We begin with a nanobody, a single antibody domain, sitting against the strands and neighbouring loops of a DUF402 domain-containing protein from Bacillales.

The target's sequence is: MLKRKYGSRYDWKRILKRSYVERYIVSPEFEGYVTLFRMHTVSAPLHKTYEGKSVCIADEGFSWMQHFPTGKRYSVTTVFNGDNEIVQWYIDICSENGYCETNGPWMDDMFLDLIVLPTENSGE

The starting nanobody's sequence is: QVQLQESGGGLVQAGGSLRLSCAASGSISSGDLMTWYRQAPGKQREWVATMFIADIIFYASSVEGRFTLSRDNAKNTVYLQMNSLKPEDTAVYYCNLWKGRSSYWGQGTQVTVSS

Backbone model:
């Protein structure tokens, strides 16, 4: 079963107030849509547990950036905390991605994903 | 391995302007993320602004409308134009680059805003 997810997350009730932008990018490294939203007000923070570690992935000041590579069968979401540090990437496997004039870039989620956490070399 | 060098800091009177530069030792790709942070003595490091994609930029509310990020890809350099400076902008300003899964930091440049 596929579920269409939009980069805007326009119907995600946790986010009460947001800023949102989208762009189509053409570069040697990437072609596709990128969406970015910042959570100004949320109803409650969201935590996920990975290998015994609790990671906050949504709260006030957080941003989600999602890449929708044209013609590819995956999408990548980068999660930024309130200090704009990356806390995770998640990679969704999808059957396709596209664009809707009303709701923006989307992907048809196949419910397979990979979570990638940042490396611990913070430039010390 | 990427090296970053900040420059352009100094002493300025309140209401004045400075332009900070962050030069990278290698090319900056469209997928790289450039961020400015600042840290005043005895305080935690504070996010200032991030350039996500060439024309998508978020600013901290404390600087929005006064600070502007831009980049010059030919020079592998990102600029922070700081206008209408206030004493509370006094800090060491650091640039940060996310390339792949790793982040890189410069050594910082001091900005001092006198009243």
């Amino acid at each position: 079963m596929l579920k269409r997810k939009y980069g805007s997350r326009y119907d995600w009730k946790r986010i009460l107030k947001r800023s949102y932008v989208e762009r189509y990018i053409v570069s040697p490294e990437f072609e596709g849509y990128v969406t970015l939203f910042r959570m100004h007000t949320v109803s409650a923070p969201l935590h996920k547990t990975y290998e015994g570690k609790s990671v906050c992935i949504a709260d006030e000041g957080f941003s989600w950036m999602q890449h929708f590579p044209t013609g590819k069968r995956y999408s990548v979401t980068t999660v930024f905390n309130g200090d704009n540090e990356i806390v995770q990437w998640y990679i969704d496997i999808c059957s396709e991605n596209g664009y809707c004039e009303t709701n923006g870039p989307w992907m048809d989620d196949m419910f397979l994903d990979l979570i990638v956490l940042p490396t611990e070399n913070s430039g010390e | 391995q990427v090296q970053l060098q900040e420059s352009g800091g100094g002493l300025v009177q309140a209401g004045g302007s400075l332009r900070l530069s962050c030069a990278a030792s290698g090319s900056i790709s469209s997928g790289d993320l450039m961020t400015w942070y600042r840290q005043a003595p005895g305080k935690q490091r504070e996010w200032v602004a991030t350039m996500f994609i060439a024309d998508i930029i978020f600013y901290a509310s404390s600087v929005e409308g006064r600070f502007t990020l831009s980049r010059d890809n030919a020079k592998n350099t990102v600029y922070l134009q700081m206008n209408s400076l206030k004493p509370e902008d006094t800090a060491v300003y650091y640039c940060n680059l996310w390339k792949g899964r790793s982040s890189y930091w410069g050594q910082g440049t001091q900005v001092t805003v006198s009243s």

Residues are numbered sequentially along each chain, with no antibody scheme. The nanobody's CDR2 lies across the target's strands, CDR1 reaches the target's Glu29 and Phe80, and CDR3 rests by its Trp89 and Pro118. The framework leans on the target loop holding Asp83 and Asn84. Every structure here, and the effect of every substitution, is computed rather than measured.

Our first mutant is Leu33→Gln/Asp55→Ile/Ser102→Ile. Leu33, in CDR1, rests on the target's Phe80; Asp55, in CDR2, has no lasting partner; and Ser102, in CDR3, hydrogen-bonds to the target's Thr119. Taken together, these substitutions appear to strongly disfavor binding in the prediction. No reliable pose emerges. A polar amide may be a poor partner for the Phe80 ring, but any of the three could be responsible.

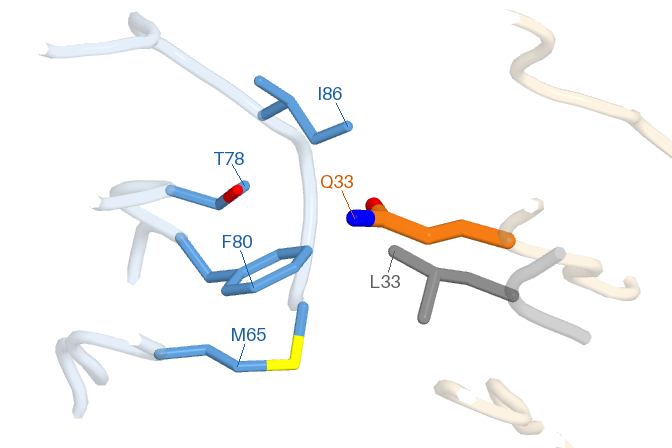
Leu33→Gln beside the target's Met65, Phe80 and Ile86, with the old side chain gray, the new one orange and target residues blue. Dashes in these pictures mark polar contacts in a single prediction; the description keeps to bonds found in a majority of the models.

Next comes Met34→Ile/Ile53→Phe/Phe58→Tyr. Met34, in CDR1, makes no consistent contact. In CDR2, Ile53 lies against the target's Ile25 and Val34, and Phe58 against its Leu36 and Arg38. Predicted binding is enhanced, and we carry all three forward. The pose shifts: Phe53 spreads over the target's Val21, Arg23, Val34 and Leu36, Tyr58 keeps Arg38, and Ile34 stays out of contact. A broad ring plausibly covers these largely hydrophobic strands better, though the credit belongs to the set.

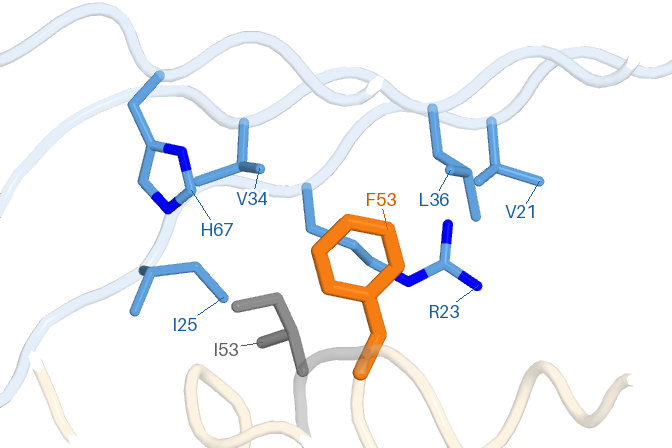
Ile53→Phe with the target's Val21, Arg23, Ile25, Val34 and Leu36.

On that design we try Gly31→Leu, where the CDR1 glycine only grazes the target's Ile25. The modelled association is heavily disfavored relative to the best design so far. Yet the leucine nestles against the target's Ile25 and Phe30, so the contacts don't explain the result. Perhaps the loop needs glycine's small size or backbone freedom.

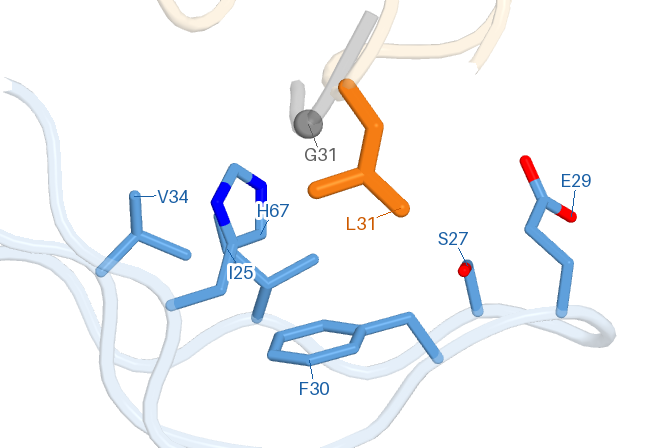
Gly31→Leu near the target's Ile25, Glu29 and Phe30.

Now consider Ser30→Gly/Leu33→Asp/Phe52→Asn. Ser30, in CDR1, brushes the target's Ile25. Leu33 and the CDR2 residue Phe52 share the target's Met65 and Phe80, with Phe52 also on Leu36. What this combination does, basically, is sharply reduce predicted binding, leaving no dependable pose. A charge and a small amide probably make poor covers for such an oily patch, although neither is tested alone.

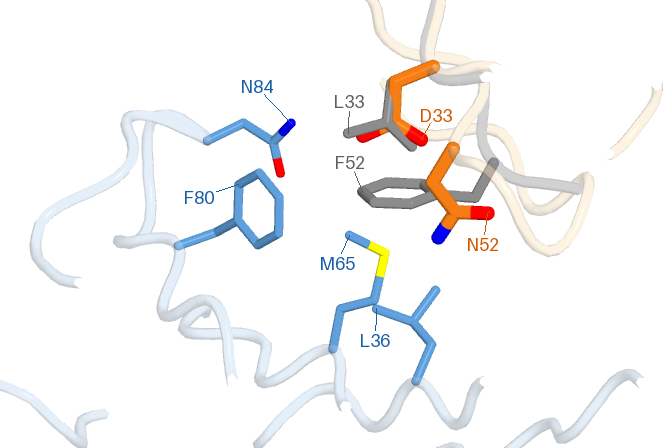
Phe52→Asn and Leu33→Asp, laid onto the earlier design's pose, by the target's Leu36, Met65 and Phe80.

In Ser30→Glu/Arg101→Phe, we change that same lightly touching serine along with a CDR3 arginine that, in the current pose, has no stable partner. This variant is predicted to bind better, and it becomes the best design so far. Glu30 forms a salt bridge with the target's Arg23 and leans on Ile25, while Phe101 settles against the target's His67, Val76 and Trp89. Pairing opposite charges and tucking a ring beside a tryptophan could each help; we cannot separate them.

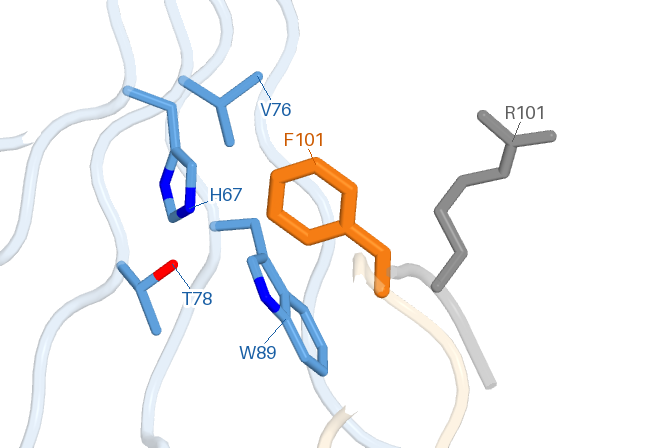
Arg101→Phe among the target's His67, Val76, Thr78 and Trp89.

Phe53→Tyr adds a hydroxyl to the ring lying over the target's Val21, Arg23, Val34 and Leu36. On its own, this appears to favor binding in the model, so we keep it. The pose moves again, and Tyr53 sits on the target's Ile25 and Val34 while hydrogen-bonding to His67. The binder's Ser29 gains a hydrogen bond to the target's Glu29, and framework Arg45 a salt bridge to Glu85. Tyrosine may suit a hydrophobic surface with a polar partner at its edge, though the repositioning could contribute too.

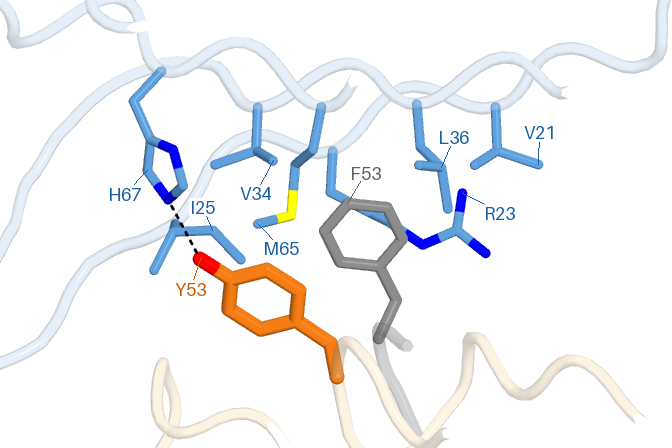
Phe53→Tyr with the target's Ile25, Val34 and His67.

From here we make Glu30→Thr/Leu33→Lys/Ser102→Ile. Glu30 now only skims the target's Ile25, Val26 and Ser27, Leu33 covers its Met65 and Phe80, and Ser102 just reaches its Asn121. Computed binding is greatly diminished. Thr30 and Ile102 find no regular partners. Lys33 keeps the target's Phe80 and hydrogen-bonds to the Asn84 backbone, but lets go of Met65. Bringing a charge to this hydrophobic spot is one plausible cost.

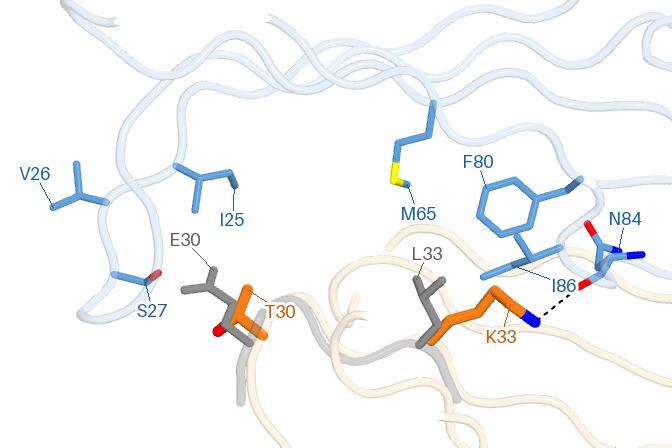
Leu33→Lys and Glu30→Thr near the target's Ile25, Met65, Phe80 and Asn84.

We return to Gly31→Leu, this time with Tyr53 present and the glycine making no sustained contact. The predicted association is disfavored relative to the best design so far. Leucine again meets the target's Ile25 and Phe30, and Tyr53 trades its hydrogen bond to the target's His67 for one to the Thr35 backbone. That trade cannot be the whole story, since leucine also fared badly before Tyr53 existed. Bulk here may disturb how the loop sits.

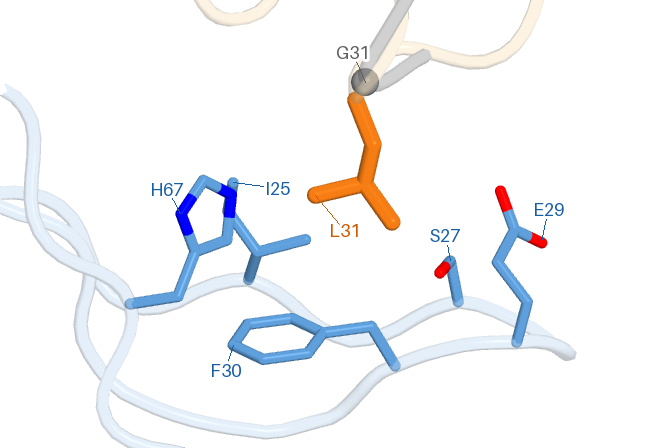
Gly31→Leu beside the target's Ile25, Phe30 and His67.

Take Glu30→Asp/Tyr53→Arg/Ser102→Arg. The glutamate and serine touch the target only lightly, while Tyr53 holds its Ile25, Val34 and His67. The effect is a steep drop in predicted binding, with no credible pose. Arginine at 53 would put a positive charge on hydrophobic strands near the target's own Arg23, which is a reasonable suspect among the three.

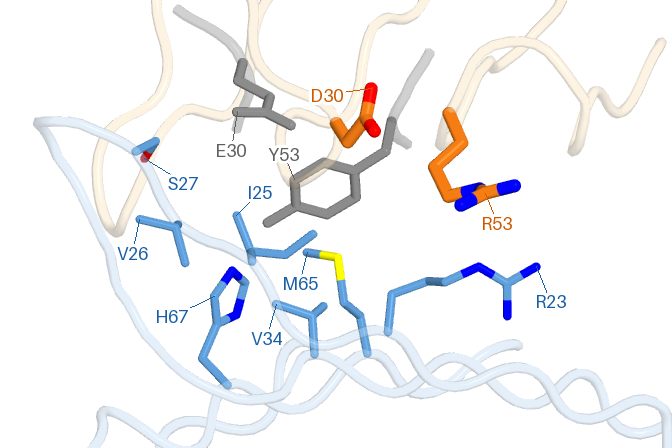
Tyr53→Arg and Glu30→Asp with the target's Arg23, Ile25, Val34 and His67.

The next mutant is Thr50→Gln/Phe52→Met/Phe101→Met. Thr50, in CDR2, hydrogen-bonds to the target's Asn84, Phe52 spans its Leu36, Met65 and Phe80, and Phe101 rests on its Trp89. This variant is expected to bind far worse. In a shifted pose, Gln50 loses the hydrogen bond, Met52 keeps only Leu36, and Met101 stays on Trp89. The binder's links to the target's Glu85 and His67 also go. Methionine is hydrophobic, but may be too slender and flexible to stand in for a ring.

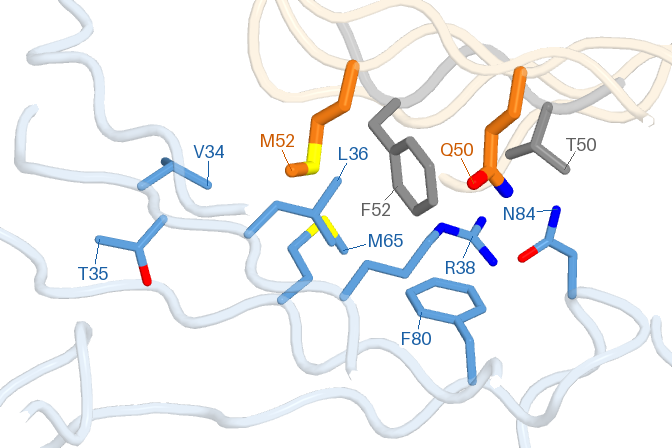
Phe52→Met and Thr50→Gln by the target's Leu36, Met65, Phe80 and Asn84.

Gly31→Leu/Tyr53→Phe changes the contact-free glycine and removes the hydroxyl from the ring that engages the target's Ile25, Val34 and His67. Together, these appear to disfavor binding in the model. Leu31 finds the target's Ile25 and Phe30 as before, and Phe53 lies across Val21, Arg23, Val34, Leu36 and Met65 without the hydrogen bond. The direction agrees with the single comparisons at both positions, and shows that touching more residues need not help.

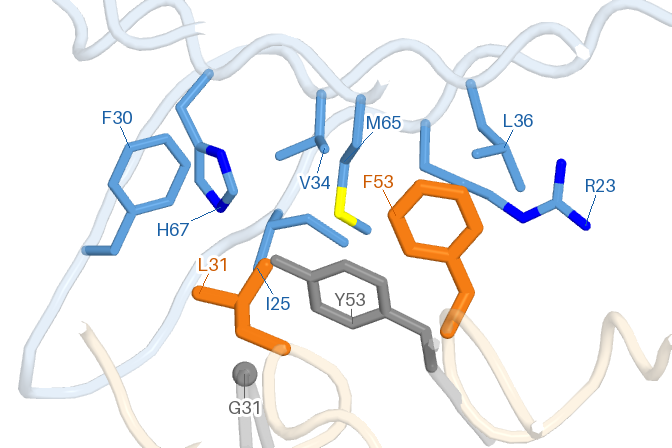
Tyr53→Phe and Gly31→Leu near the target's Ile25, Phe30, Val34 and His67.

Over in CDR3, Ser103→Asn replaces a residue that glances off the target's Asn121. Predicted binding is preserved, and we stay with the serine. Asparagine makes the same faint contact, suggesting that either small polar side chain will do at this rim.

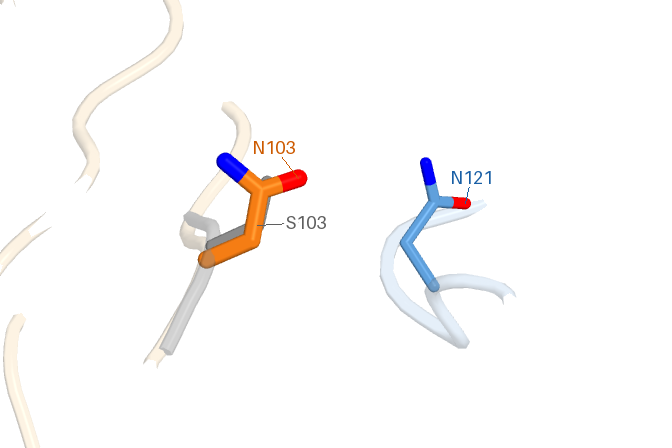
Ser103→Asn next to the target's Asn121.

Ile56→Val trims a CDR2 side chain that lies on the target's Val21 and Arg23. For this binder, the computed association falls below that of the best design so far. Valine retains Val21 but no longer reaches Arg23, and the binder's Phe52 slips off the target's Met65. Isoleucine's extra carbon seems to help keep this loop snugly seated.

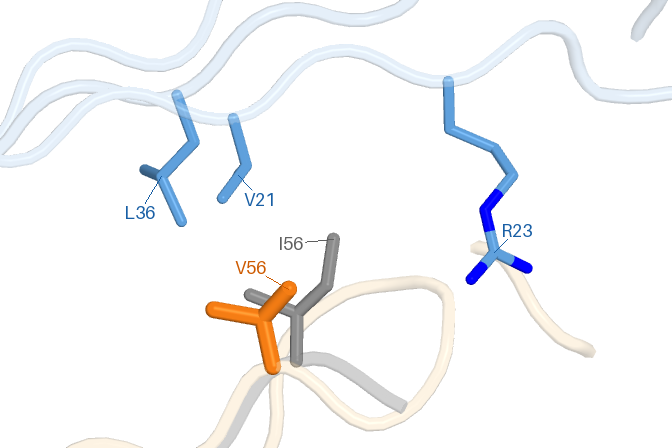
Ile56→Val with the target's Val21, Arg23 and Leu36.

With Trp98→Lys, we change the CDR3 ring that contacts the target's Ile86, Trp89 and Pro118. What this does is reduce predicted binding. Lysine keeps only Ile86, presumably because a thin, charged chain cannot cover the nonpolar surface that a broad indole does.

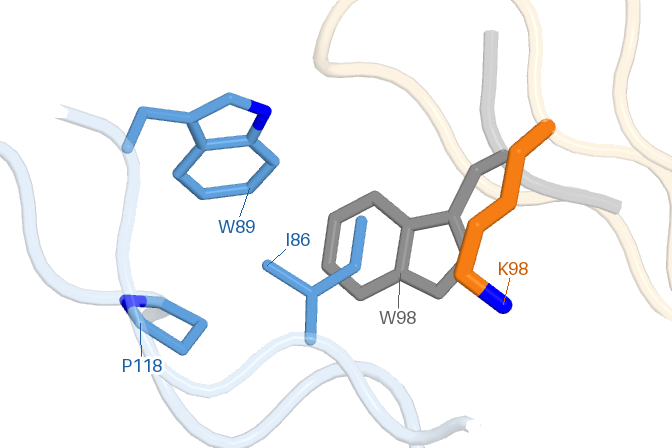
Trp98→Lys among the target's Ile86, Trp89 and Pro118.

Tyr53→Ile puts the starting residue back at the position touching the target's Ile25, Val34 and His67. This variant is predicted to bind much worse. Isoleucine contacts the target's Arg23 and Val34 but cannot hydrogen-bond to His67. Nearby, the binder's Phe52 loses Met65 and its Ile56 loses Arg23. With the substitution isolated, we can infer that hydrophobicity is not enough here: ring and hydroxyl both seem useful.

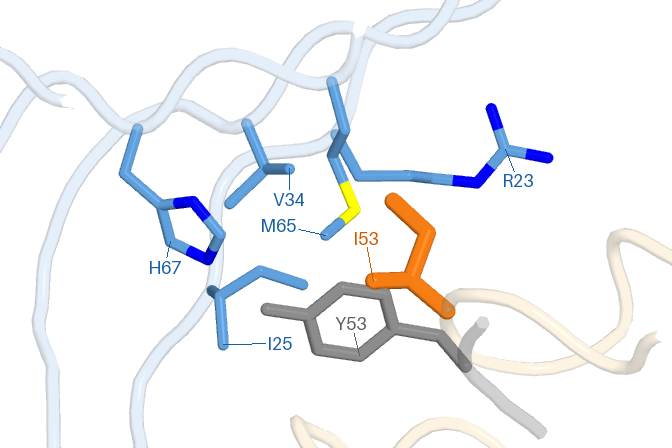
Tyr53→Ile by the target's Arg23, Ile25, Val34 and His67.

Then there is Leu33→Gln/Thr50→Leu/Tyr58→Gln. Leu33 sits on the target's Met65 and Phe80, Thr50 hydrogen-bonds to its Asn84, and Tyr58 lies along its Leu36 and Arg38. Jointly, these appear to strongly disfavor binding in the prediction. Gln33 keeps Phe80 and bonds to the Asn84 backbone, Leu50 merely rests on Asn84, and Gln58 bonds to Arg38. The new hydrogen bonds apparently fail to repay the loss of Thr50's bond and of packing on the target's Met65 and Leu36.

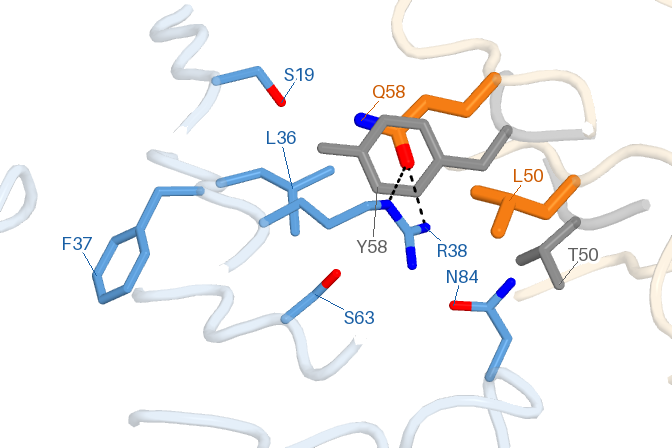
Tyr58→Gln and Thr50→Leu near the target's Leu36, Arg38 and Asn84.

With Trp98→Arg we revisit the ring on the target's Ile86, Trp89 and Pro118. Predicted binding is severely diminished. The pose shifts, and arginine lies against the target's Phe80, Glu85 and Ile86, hydrogen-bonding to the Asn84 backbone. The binder's Ser29 and Arg45 lose their bonds to the target's Glu29 and Glu85. Like lysine, arginine abandons Trp89 and Pro118, which suggests that a long cation is a poor replacement for the indole.

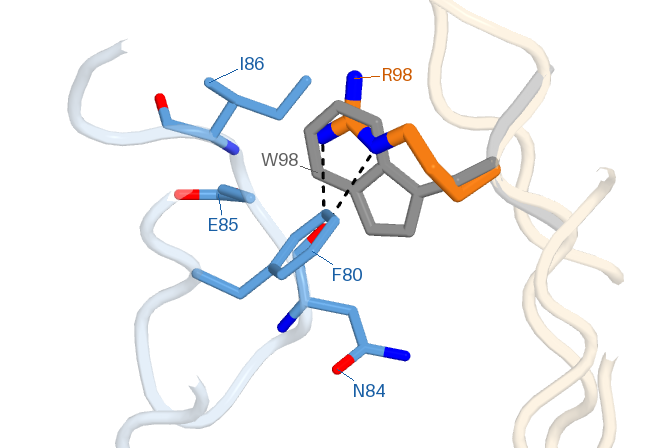
Trp98→Arg, with the old binder laid onto the new pose, beside the target's Phe80, Asn84, Glu85 and Ile86.

The best design overall is therefore the one reached with Phe53→Tyr. Relative to the start it carries Ser30→Glu/Met34→Ile/Ile53→Tyr/Phe58→Tyr/Arg101→Phe, and it is predicted to bind far better, with a confidently modelled interface.

Its sequence is: QVQLQESGGGLVQAGGSLRLSCAASGSISEGDLITWYRQAPGKQREWVATMFYADIIYYASSVEGRFTLSRDNAKNTVYLQMNSLKPEDTAVYYCNLWKGFSSYWGQGTQVTVSS

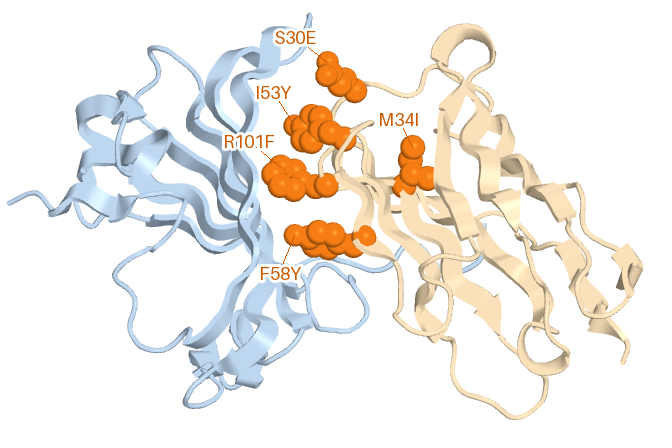
The whole final complex, with the target pale blue, the binder pale orange and side chains that differ from the start as orange spheres.

So what does this target want? The predictions favor broad hydrophobic coverage of its strands, with polar partners around the edges. The clearest preferences, from single substitutions, are for tyrosine at binder position 53, over the target's Ile25 and Val34 and bonded to His67; tryptophan at 98, against Ile86, Trp89 and Pro118; isoleucine at 56, on Val21 and Arg23; and glycine at 31.

With less certainty, since they only changed in groups, the predictions favor the binder's Leu33 and Phe52 on the target's Met65 and Phe80, and aromatic rings at 58, along Leu36 and Arg38, and at 101, on Trp89. The modelled polar links join the binder's Thr50 to Asn84, Ser29 to Glu29, Arg45 to Glu85 and Asp55 to Arg23, while framework Tyr37 and Trp47 hold the target's Asp83 loop.

The things to avoid, on these predictions, are leucine at binder position 31, a shorter side chain at 56, losing the ring at 53 or 98, and charged or small polar side chains on the hydrophobic patches, even where they offer a new hydrogen bond.